# Substitutions in a minibinder against an anti-sigma factor antagonist

The target is an anti-sigma factor antagonist from Solibacteraceae, possibly a single domain of it.

Target sequence: MIQLTEETKGEWCIVGVRGRLDAESADELEGALRGAIGKHAKVAANFAAVDYISSAGLRAVIQAARAAEGKEVEFTICSMTPHVKKVFDMSGLHQILHLRGELPC

Starting binder sequence: QISFYDRWIKKFFKSQFSYDDKLFEKFLKLFKGGNLSELKKFFFKEMAKRNVSDDEEKAEIEEMLNITFDIFEDFKKNE

Folding the sequences together gives this model.
């Protein structure tokens, strides 16, 4: 189970994510990110409270990034813990996704 | 036209090796062929030639190959 929030700061829609990103939560995450991408020109996913990510969670993020690219929406993942960041780095995703240490606003 | 997942696979390959078109094409062929066992054999054979011998590093790389392969297979099902 994950908890999702959405708020607007400046031109950014910030999707806050809390919990484990796994097979049970991946579809909900993807839906929330795609929803924000459909409504806003700039979307940031705040991963500060994400403590675990599996391949299903990575798929959800990748699908959201594909959707953002297709709609010319700026999409970034922010504030990853060191462990979660290591998973993105080892998969090579840090080179195709926009990752930030802090929120853009 | 390079698809999103082809760009991703290429970046993953470059994270482990210096870029080499011929080596990458062989990697990609095995990867898309859907045989994870053969892909792992190829990948670790090439790592051994470059003196990557840390057992912990090899275990981490093997796990990332599993994850990456699962994600790519899922993309193929949704294409």
């Amino acid at each position: 189970m994950i908890q999702l929030t959405e708020e607007t700061k400046g031109e950014w829609c910030i999707v806050g994510v809390r919990g484990r990103l796994d097979a049970e939560s991946a579809d909900e995450l993807e839906g929330a990110l795609r929803g924000a991408i459909g409504k806003h020109a700039k979307v940031a996913a705040n991963f500060a409270a994400v403590d675990y990510i599996s391949s299903a969670g990575l798929r959800a993020v990748i699908q959201a990034a594909r959707a953002a690219e297709g709609k010319e929406v700026e999409f970034t993942i922010c504030s990853m813990t060191p462990h979660v960041k290591k998973v993105f780095d080892m998969s090579g995703l840090h080179q195709i996704l926009h990752l930030r240490g802090e929120l853009p606003c | 036209q390079i698809s999103f997942y082809d760009r991703w696979i290429k970046k993953f390959f470059k994270s482990q090796f210096s870029y080499d078109d011929k080596l990458f094409e062989k990697f990609l062929k095995l990867f898309k062929g859907g045989n994870l066992s053969e892909l792992k054999k190829f990948f670790f054979k090439e790592m051994a030639k470059r003196n990557v011998s840390d057992d912990e590093e090899k275990a981490e790389i093997e796990e990332m190959l599993n994850i990456t392969f699962d994600i790519f297979e899922d993309f193929k099902k949704n294409e």

All structures and effects on binding here are computed predictions, not measurements.

## Mutant 1

Q: What happens to binding with W to Y at position 8 and K to D at position 10?

A: It is predicted to stay put. Both substitutions lie in the binder's first helix, but neither version docks convincingly, so there are no contacts to compare. The starting design remains the incumbent.

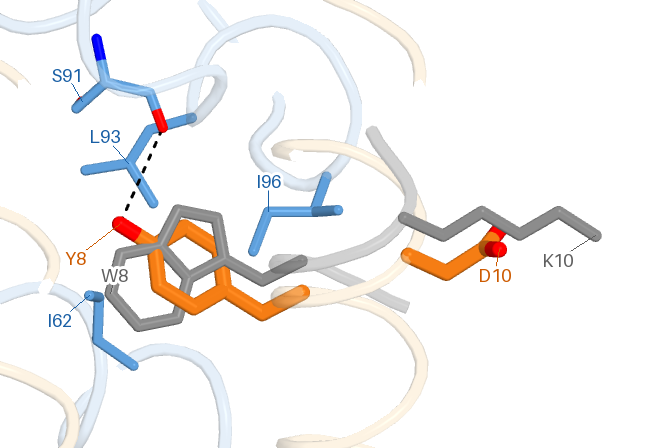
W to Y at position 8 and K to D at position 10 near target I62, S91, L93 and I96, with old side chains gray, new ones orange and target residues blue. Each close-up shows one of several predicted models, with close polar atoms joined by dashes; a bond that most other predictions lack is treated as absent in the text.

## Mutant 2

Q: Could E to K at position 60 and F to W at position 75 give a tighter hold?

A: No, the predicted hold stays similar. Reversing a charge and enlarging a ring in the fourth helix leave the binder's placement uncertain, and neither substitution is kept.

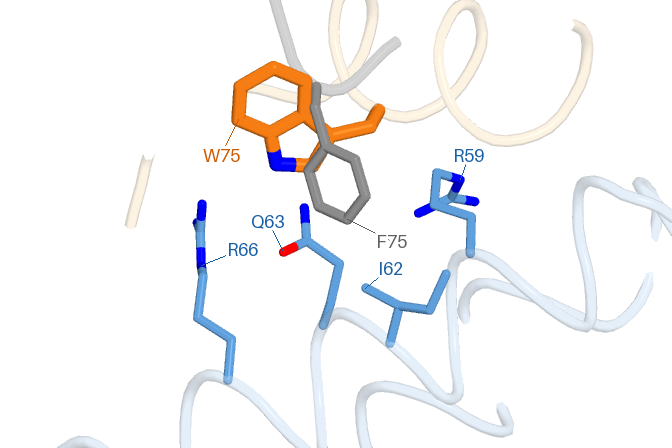
F to W at position 75, with target R59, I62, Q63 and R66.

## Mutant 3

Q: With F to Y at position 4, is binding tightened or loosened?

A: Seemingly neither, in the model. The first helix gains a hydroxyl group but the binder still has no reliable placement, so the incumbent stands.

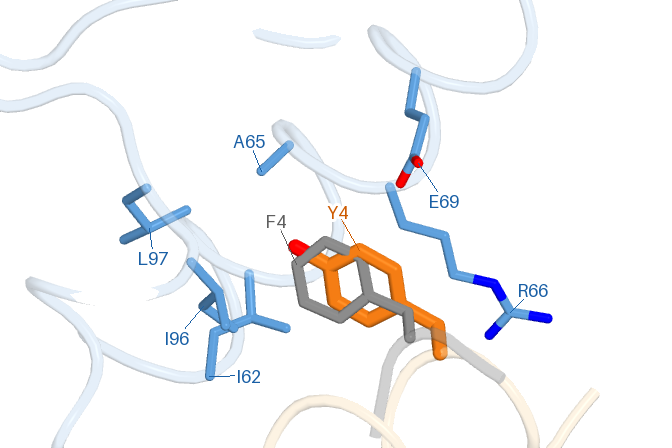
F to Y at position 4, with target I62, A65, R66, E69, I96 and L97.

## Mutant 4

Q: Does the mutant with Y to E at position 5 bind less well than the incumbent?

A: No, it is predicted to bind better. The binder now docks in a defined way, with E5 in its first helix forming a salt bridge to target R66. That charge pairing, which tyrosine cannot offer, plausibly anchors the helix. This becomes the incumbent.

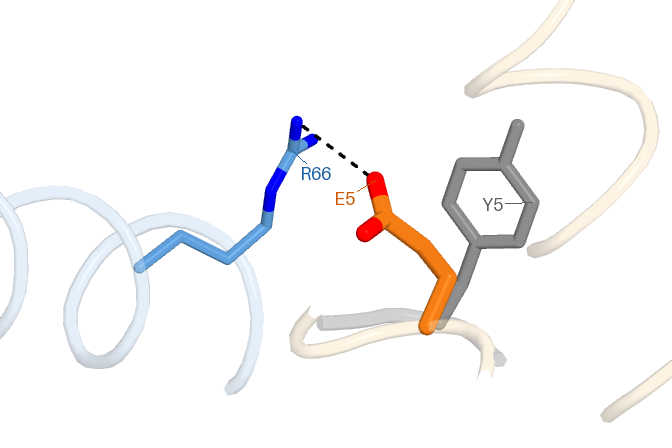
Y to E at position 5, with target R66.

## Mutant 5

Q: What happens to binding with K to A at position 11 and S to E at position 15?

A: Predicted binding goes up. In the first helix, K11 lies against target Q95 and I96, whereas A11 meets G92 and Q95 and makes a backbone hydrogen bond to Q95. Binder S15 only grazes target M90, but the longer E15 reaches D89, M90 and H94 and hydrogen-bonds to H94 and Q95. Either substitution could be responsible, and both are carried forward.

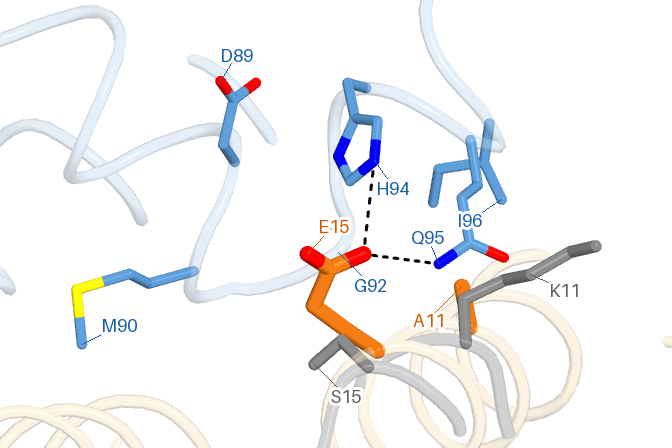
K to A at position 11 and S to E at position 15, with target D89, M90, G92, H94, Q95 and I96.

## Mutant 6

Q: Could F to I at position 4 and Q to K at position 16 give a tighter hold?

A: No, a looser hold is expected. Binder F4 spans target I62, A65, R66, I96 and L97, while the smaller isoleucine reaches only A65 and R66. Binder Q16 hydrogen-bonds to the backbone of target M90, which lysine merely brushes. Binder A11, E15 and I71 also shed contacts. Lost hydrophobic cover and the lost bond may both matter, and the pair is dropped.

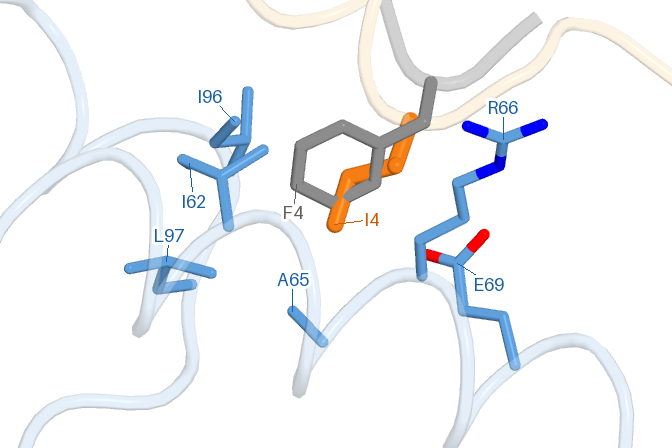
F to I at position 4, with target I62, A65, R66, E69, I96 and L97.

## Mutant 7

Q: With I to V at position 61, is binding tightened or loosened?

A: Neither, by the look of the prediction. Both side chains only skim target M90 from the fourth helix, so one carbon fewer probably matters little. A salt bridge appears between binder D70 and target R59 without evident benefit. The incumbent stays.

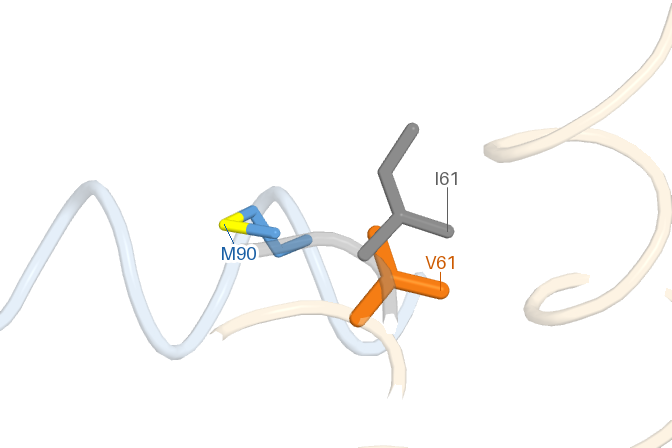
I to V at position 61, with target M90.

## Mutant 8

Q: Does the mutant with I to L at position 71 bind less well than the incumbent?

A: No, it is predicted to bind about as well. Binder I71, in the fourth helix, rests on target R59 and I62, and leucine retains only R59. The similar size and hydrophobicity may make the swap tolerable, but it is not adopted.

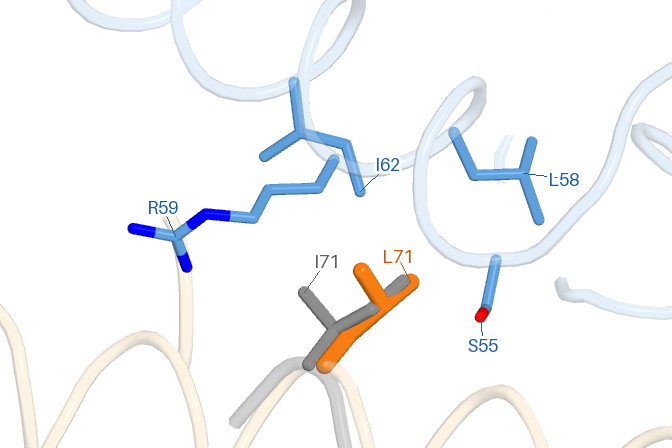
I to L at position 71, with target S55, L58, R59 and I62.

## Mutant 9

Q: What happens to binding with K to R at position 40 and I to M at position 67?

A: It likely goes up, according to the model. Position 40, in the third helix, makes no lasting target contact either way. In the fourth helix, I67 touches target S55, and the longer, flexible methionine adds S54. Binder I71 gains target S55 and binder F75 gains target R59, while binder A11 and E60 each lose a contact. The fourth helix may sit better, though neither substitution is tested alone. Both join the incumbent.

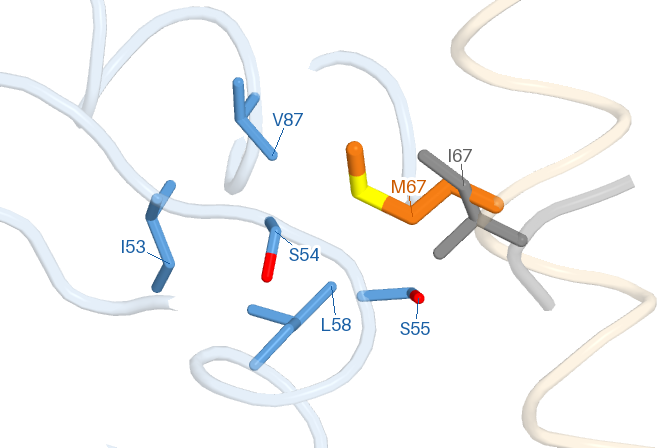
I to M at position 67, with target I53, S54, S55, L58 and V87.

## Mutant 10

Q: Could F to W at position 12 and K to V at position 14 give a tighter hold?

A: No, the modelled hold is much looser. Either ring at position 12 lies against target S91, valine loses the faint contact of K14 with target Q95, and binder F75 gains target R66. These small shifts do not explain the drop. Tryptophan may crowd the site, or β-branched valine may weaken the first helix. Neither is kept.

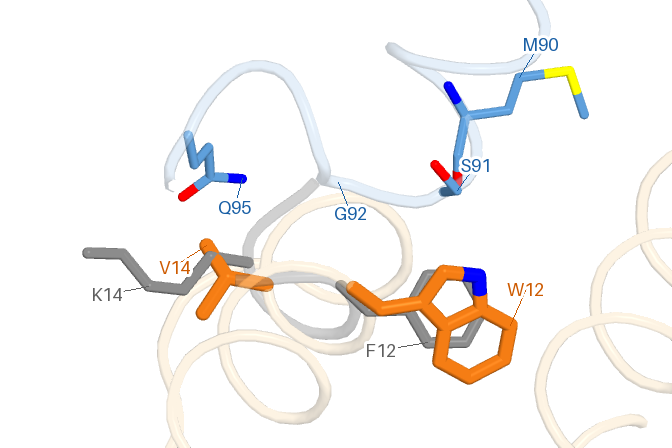
F to W at position 12 and K to V at position 14, with target M90, S91, G92 and Q95.

## Mutant 11

Q: With N to F at position 51, is binding tightened or loosened?

A: Loosened, the prediction suggests. Neither residue engages the target from this binder loop, although binder E15 loses touch with target D89. The effect is presumably indirect, since asparagine suits turns better than a bulky hydrophobic ring does. The incumbent stands.

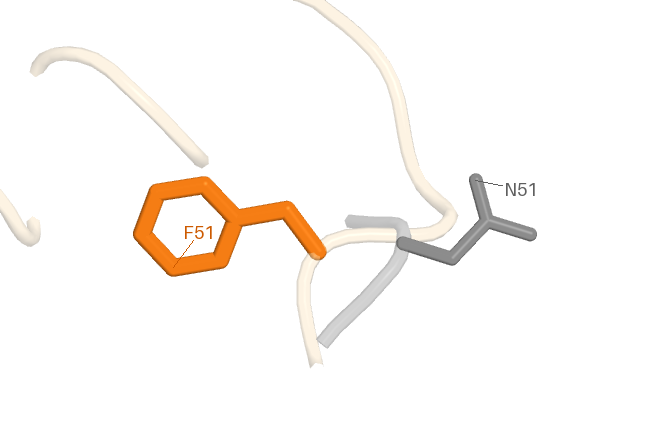
N to F at position 51, with no target residue near enough to draw.

## Mutant 12

Q: Does the mutant with W to F at position 8 and I to L at position 71 bind less well than the incumbent?

A: Yes, far less well in the model. Binder W8 sits against target I62, L93 and I96 and hydrogen-bonds to the backbone of S91. Phenylalanine keeps that packing but has no ring NH to donate. Position 71 trades target S55, L58 and I62 for R59, and binder F75 loses target Q63. Leucine's tolerance in mutant 8 casts suspicion on the missing bond, though the incumbent has since changed. Both are discarded.

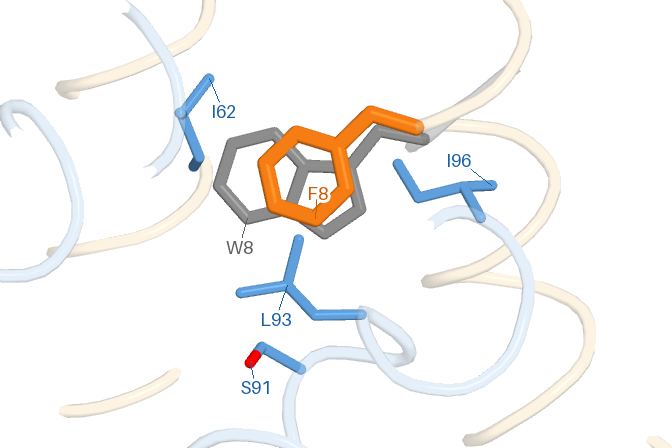
W to F at position 8, with target I62, S91, L93 and I96.

## Mutant 13

Q: What happens to binding with A to N at position 11 and K to Q at position 14?

A: Predicted binding falls sharply. Asparagine touches target G92 and I96 but gives up the packing and backbone hydrogen bond that A11 makes with Q95. Position 14 loses its slight contact with Q95 too. Binder E15 loses its bond to target Q95 and its packing against M90 and G92. A larger residue at 11 may disturb this close fit, but the two effects cannot be separated. The incumbent stays.

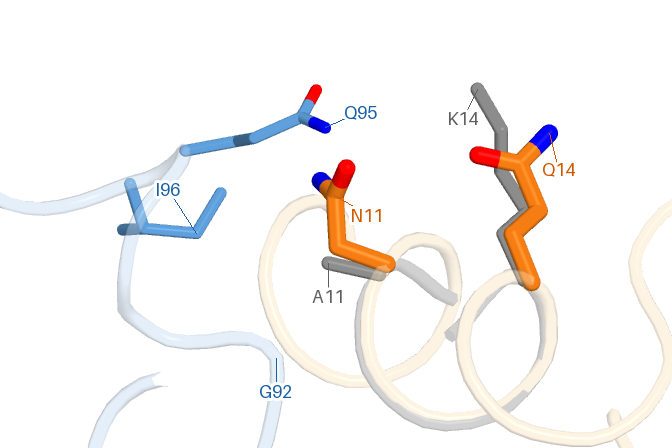
A to N at position 11 and K to Q at position 14, with target G92, Q95 and I96.

## Mutant 14

Q: Could E to A at position 56 and T to V at position 68 give a tighter hold?

A: Yes, a tighter hold is predicted. Both lie in the fourth helix, where position 56 has no persistent target contact before or after. T68 only grazes target S91, while valine, with a methyl replacing the hydroxyl, settles against it. Binder F4 gains target L93 and binder F75 gains target R66, though binder M67 leaves target S54. Snugger packing and alanine's preference for helices could each contribute. This is the new incumbent.

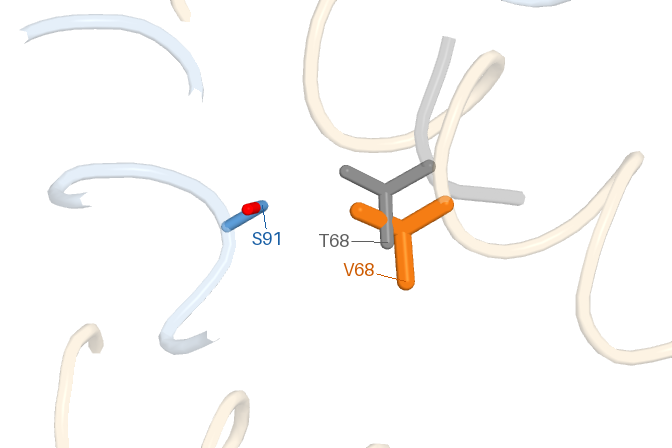
T to V at position 68, with target S91.

## Mutant 15

Q: With E to N at position 15, is binding tightened or loosened?

A: Loosened, as modelled. Binder E15 lies along target D89, M90, G92 and H94, hydrogen-bonding to H94 and Q95. Asparagine bonds instead to the backbone of D89 and M90, and contacts shift at binder F4, A11 and M67. The shorter, neutral side chain probably cannot replace glutamate's reach and charge, so E15 stays.

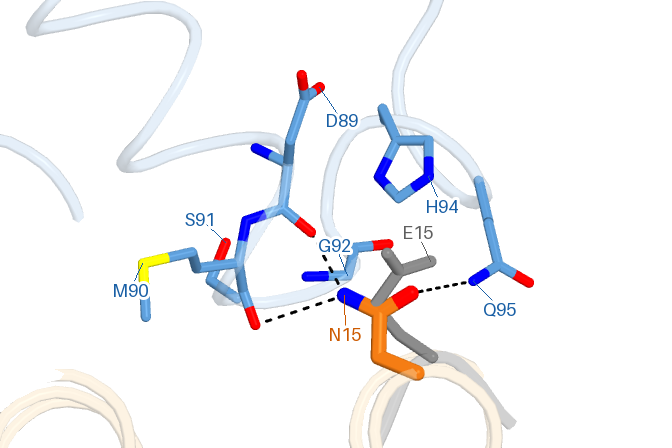
E to N at position 15, with target D89, M90, S91, G92, H94 and Q95.

## Mutant 16

Q: Does the mutant with W to F at position 8 and N to F at position 51 bind less well than the incumbent?

A: Yes, it is expected to bind much less well. Position 8 again keeps its packing but forfeits the hydrogen bond to target S91, and position 51 makes no stable contact. Binder F4 loses target L93, and binder F75 loses target R59. The loop substitution is unfavorable alone in mutant 11, so the costs may add. Neither is retained.

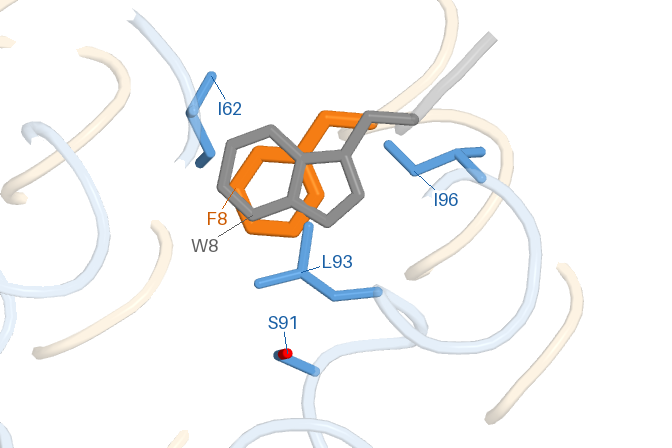
W to F at position 8, with target I62, S91, L93 and I96.

## Mutant 17

Q: What happens to binding with W to F at position 8 and M to V at position 64?

A: It is predicted to go down. Valine touches target V87, M90 and S91 from the fourth helix just as methionine does, while contacts are reshuffled at binder F4, E60, M67 and I71. The hydrogen bond to target S91 is missing again. That recurring loss suggests tryptophan matters, although its replacement is never tested alone. The incumbent stands.

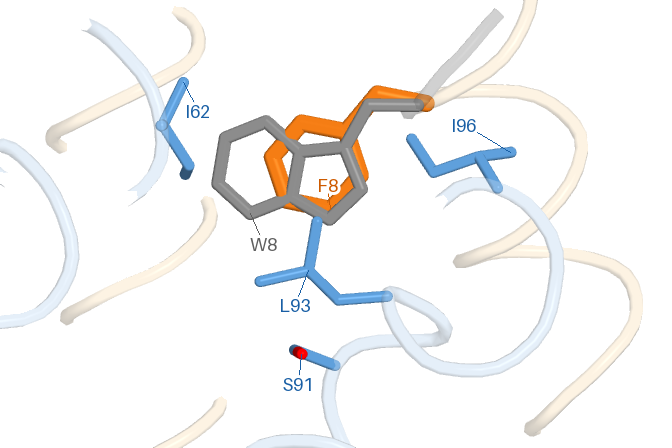
W to F at position 8, with target I62, S91, L93 and I96.

## Mutant 18

Q: Could E to D at position 60 and D to L at position 74 give a tighter hold?

A: No, the computed hold is far looser. The shorter D60 keeps the salt bridge to target K86 but no longer rests on M90. Leucine at 74 touches target R59 but cannot pair with its charge as aspartate does. Binder F75 also loses that arginine, while binder I71 gains target I62. The broken salt bridge is a plausible cause, though not isolated. Both are dropped.

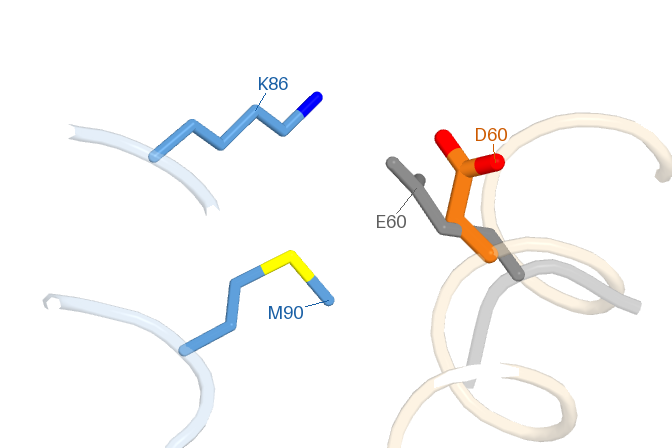
E to D at position 60, with target K86 and M90.

## Mutant 19

Q: With E to S at position 73, is binding tightened or loosened?

A: Loosened, going by the prediction. Neither residue holds a target contact, yet binder F4 loses target L93 and binder F75 loses target R59, while binder I71 gains target I62. Serine's weaker helix preference may unsettle the fourth helix. The incumbent is unchanged.

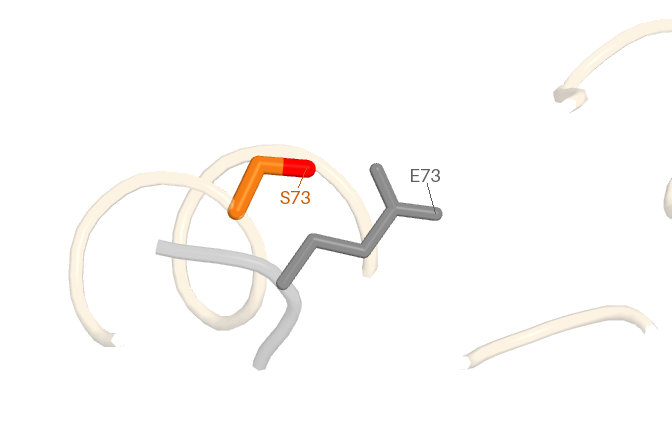
E to S at position 73, with no target residue near enough to draw.

## What the predictions favor

Mutant 14 is the best overall, with a confidently modelled interface and far better predicted binding than the start. It carries E5, A11, E15, R40, A56, M67 and V68.

Final binder sequence: QISFEDRWIKAFFKEQFSYDDKLFEKFLKLFKGGNLSELRKFFFKEMAKRNVSDDAEKAEIEEMLNMVFDIFEDFKKNE

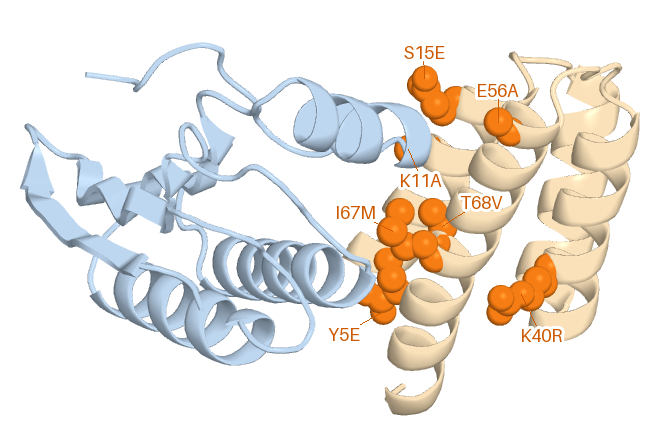
The final complex, with the target pale blue, the binder pale orange and side chains that differ from the start as orange spheres.

The predictions favor a binder that engages this target through its first and fourth helices. On the first, large aromatics cover the target's hydrophobic patch of I62, L93 and I96: F4 spreads widely, and W8 adds a hydrogen bond to the S91 backbone. Binder F12 also rests on target S91. Along target residues 89 to 95, the preferred combination is small A11, long acidic E15 and hydrogen-bonding Q16.

On the fourth helix, hydrophobic M64 and V68 meet the target around S91, while M67, I71 and F75 follow the target helix from S55 to R66. Complementary charges border this packing: binder E5, E60 and D74 pair with target R66, K86 and R59 respectively, and binder R7 pairs with target E69.

Most substitutions come in pairs, so individual lessons are tentative. The predictions argue against shrinking the aromatics at 4 and 8, enlarging 11 or 12, shortening E15 or removing a salt bridge. They also disfavor phenylalanine at loop position 51 and serine at helix position 73, even though neither has a steady contact with the target.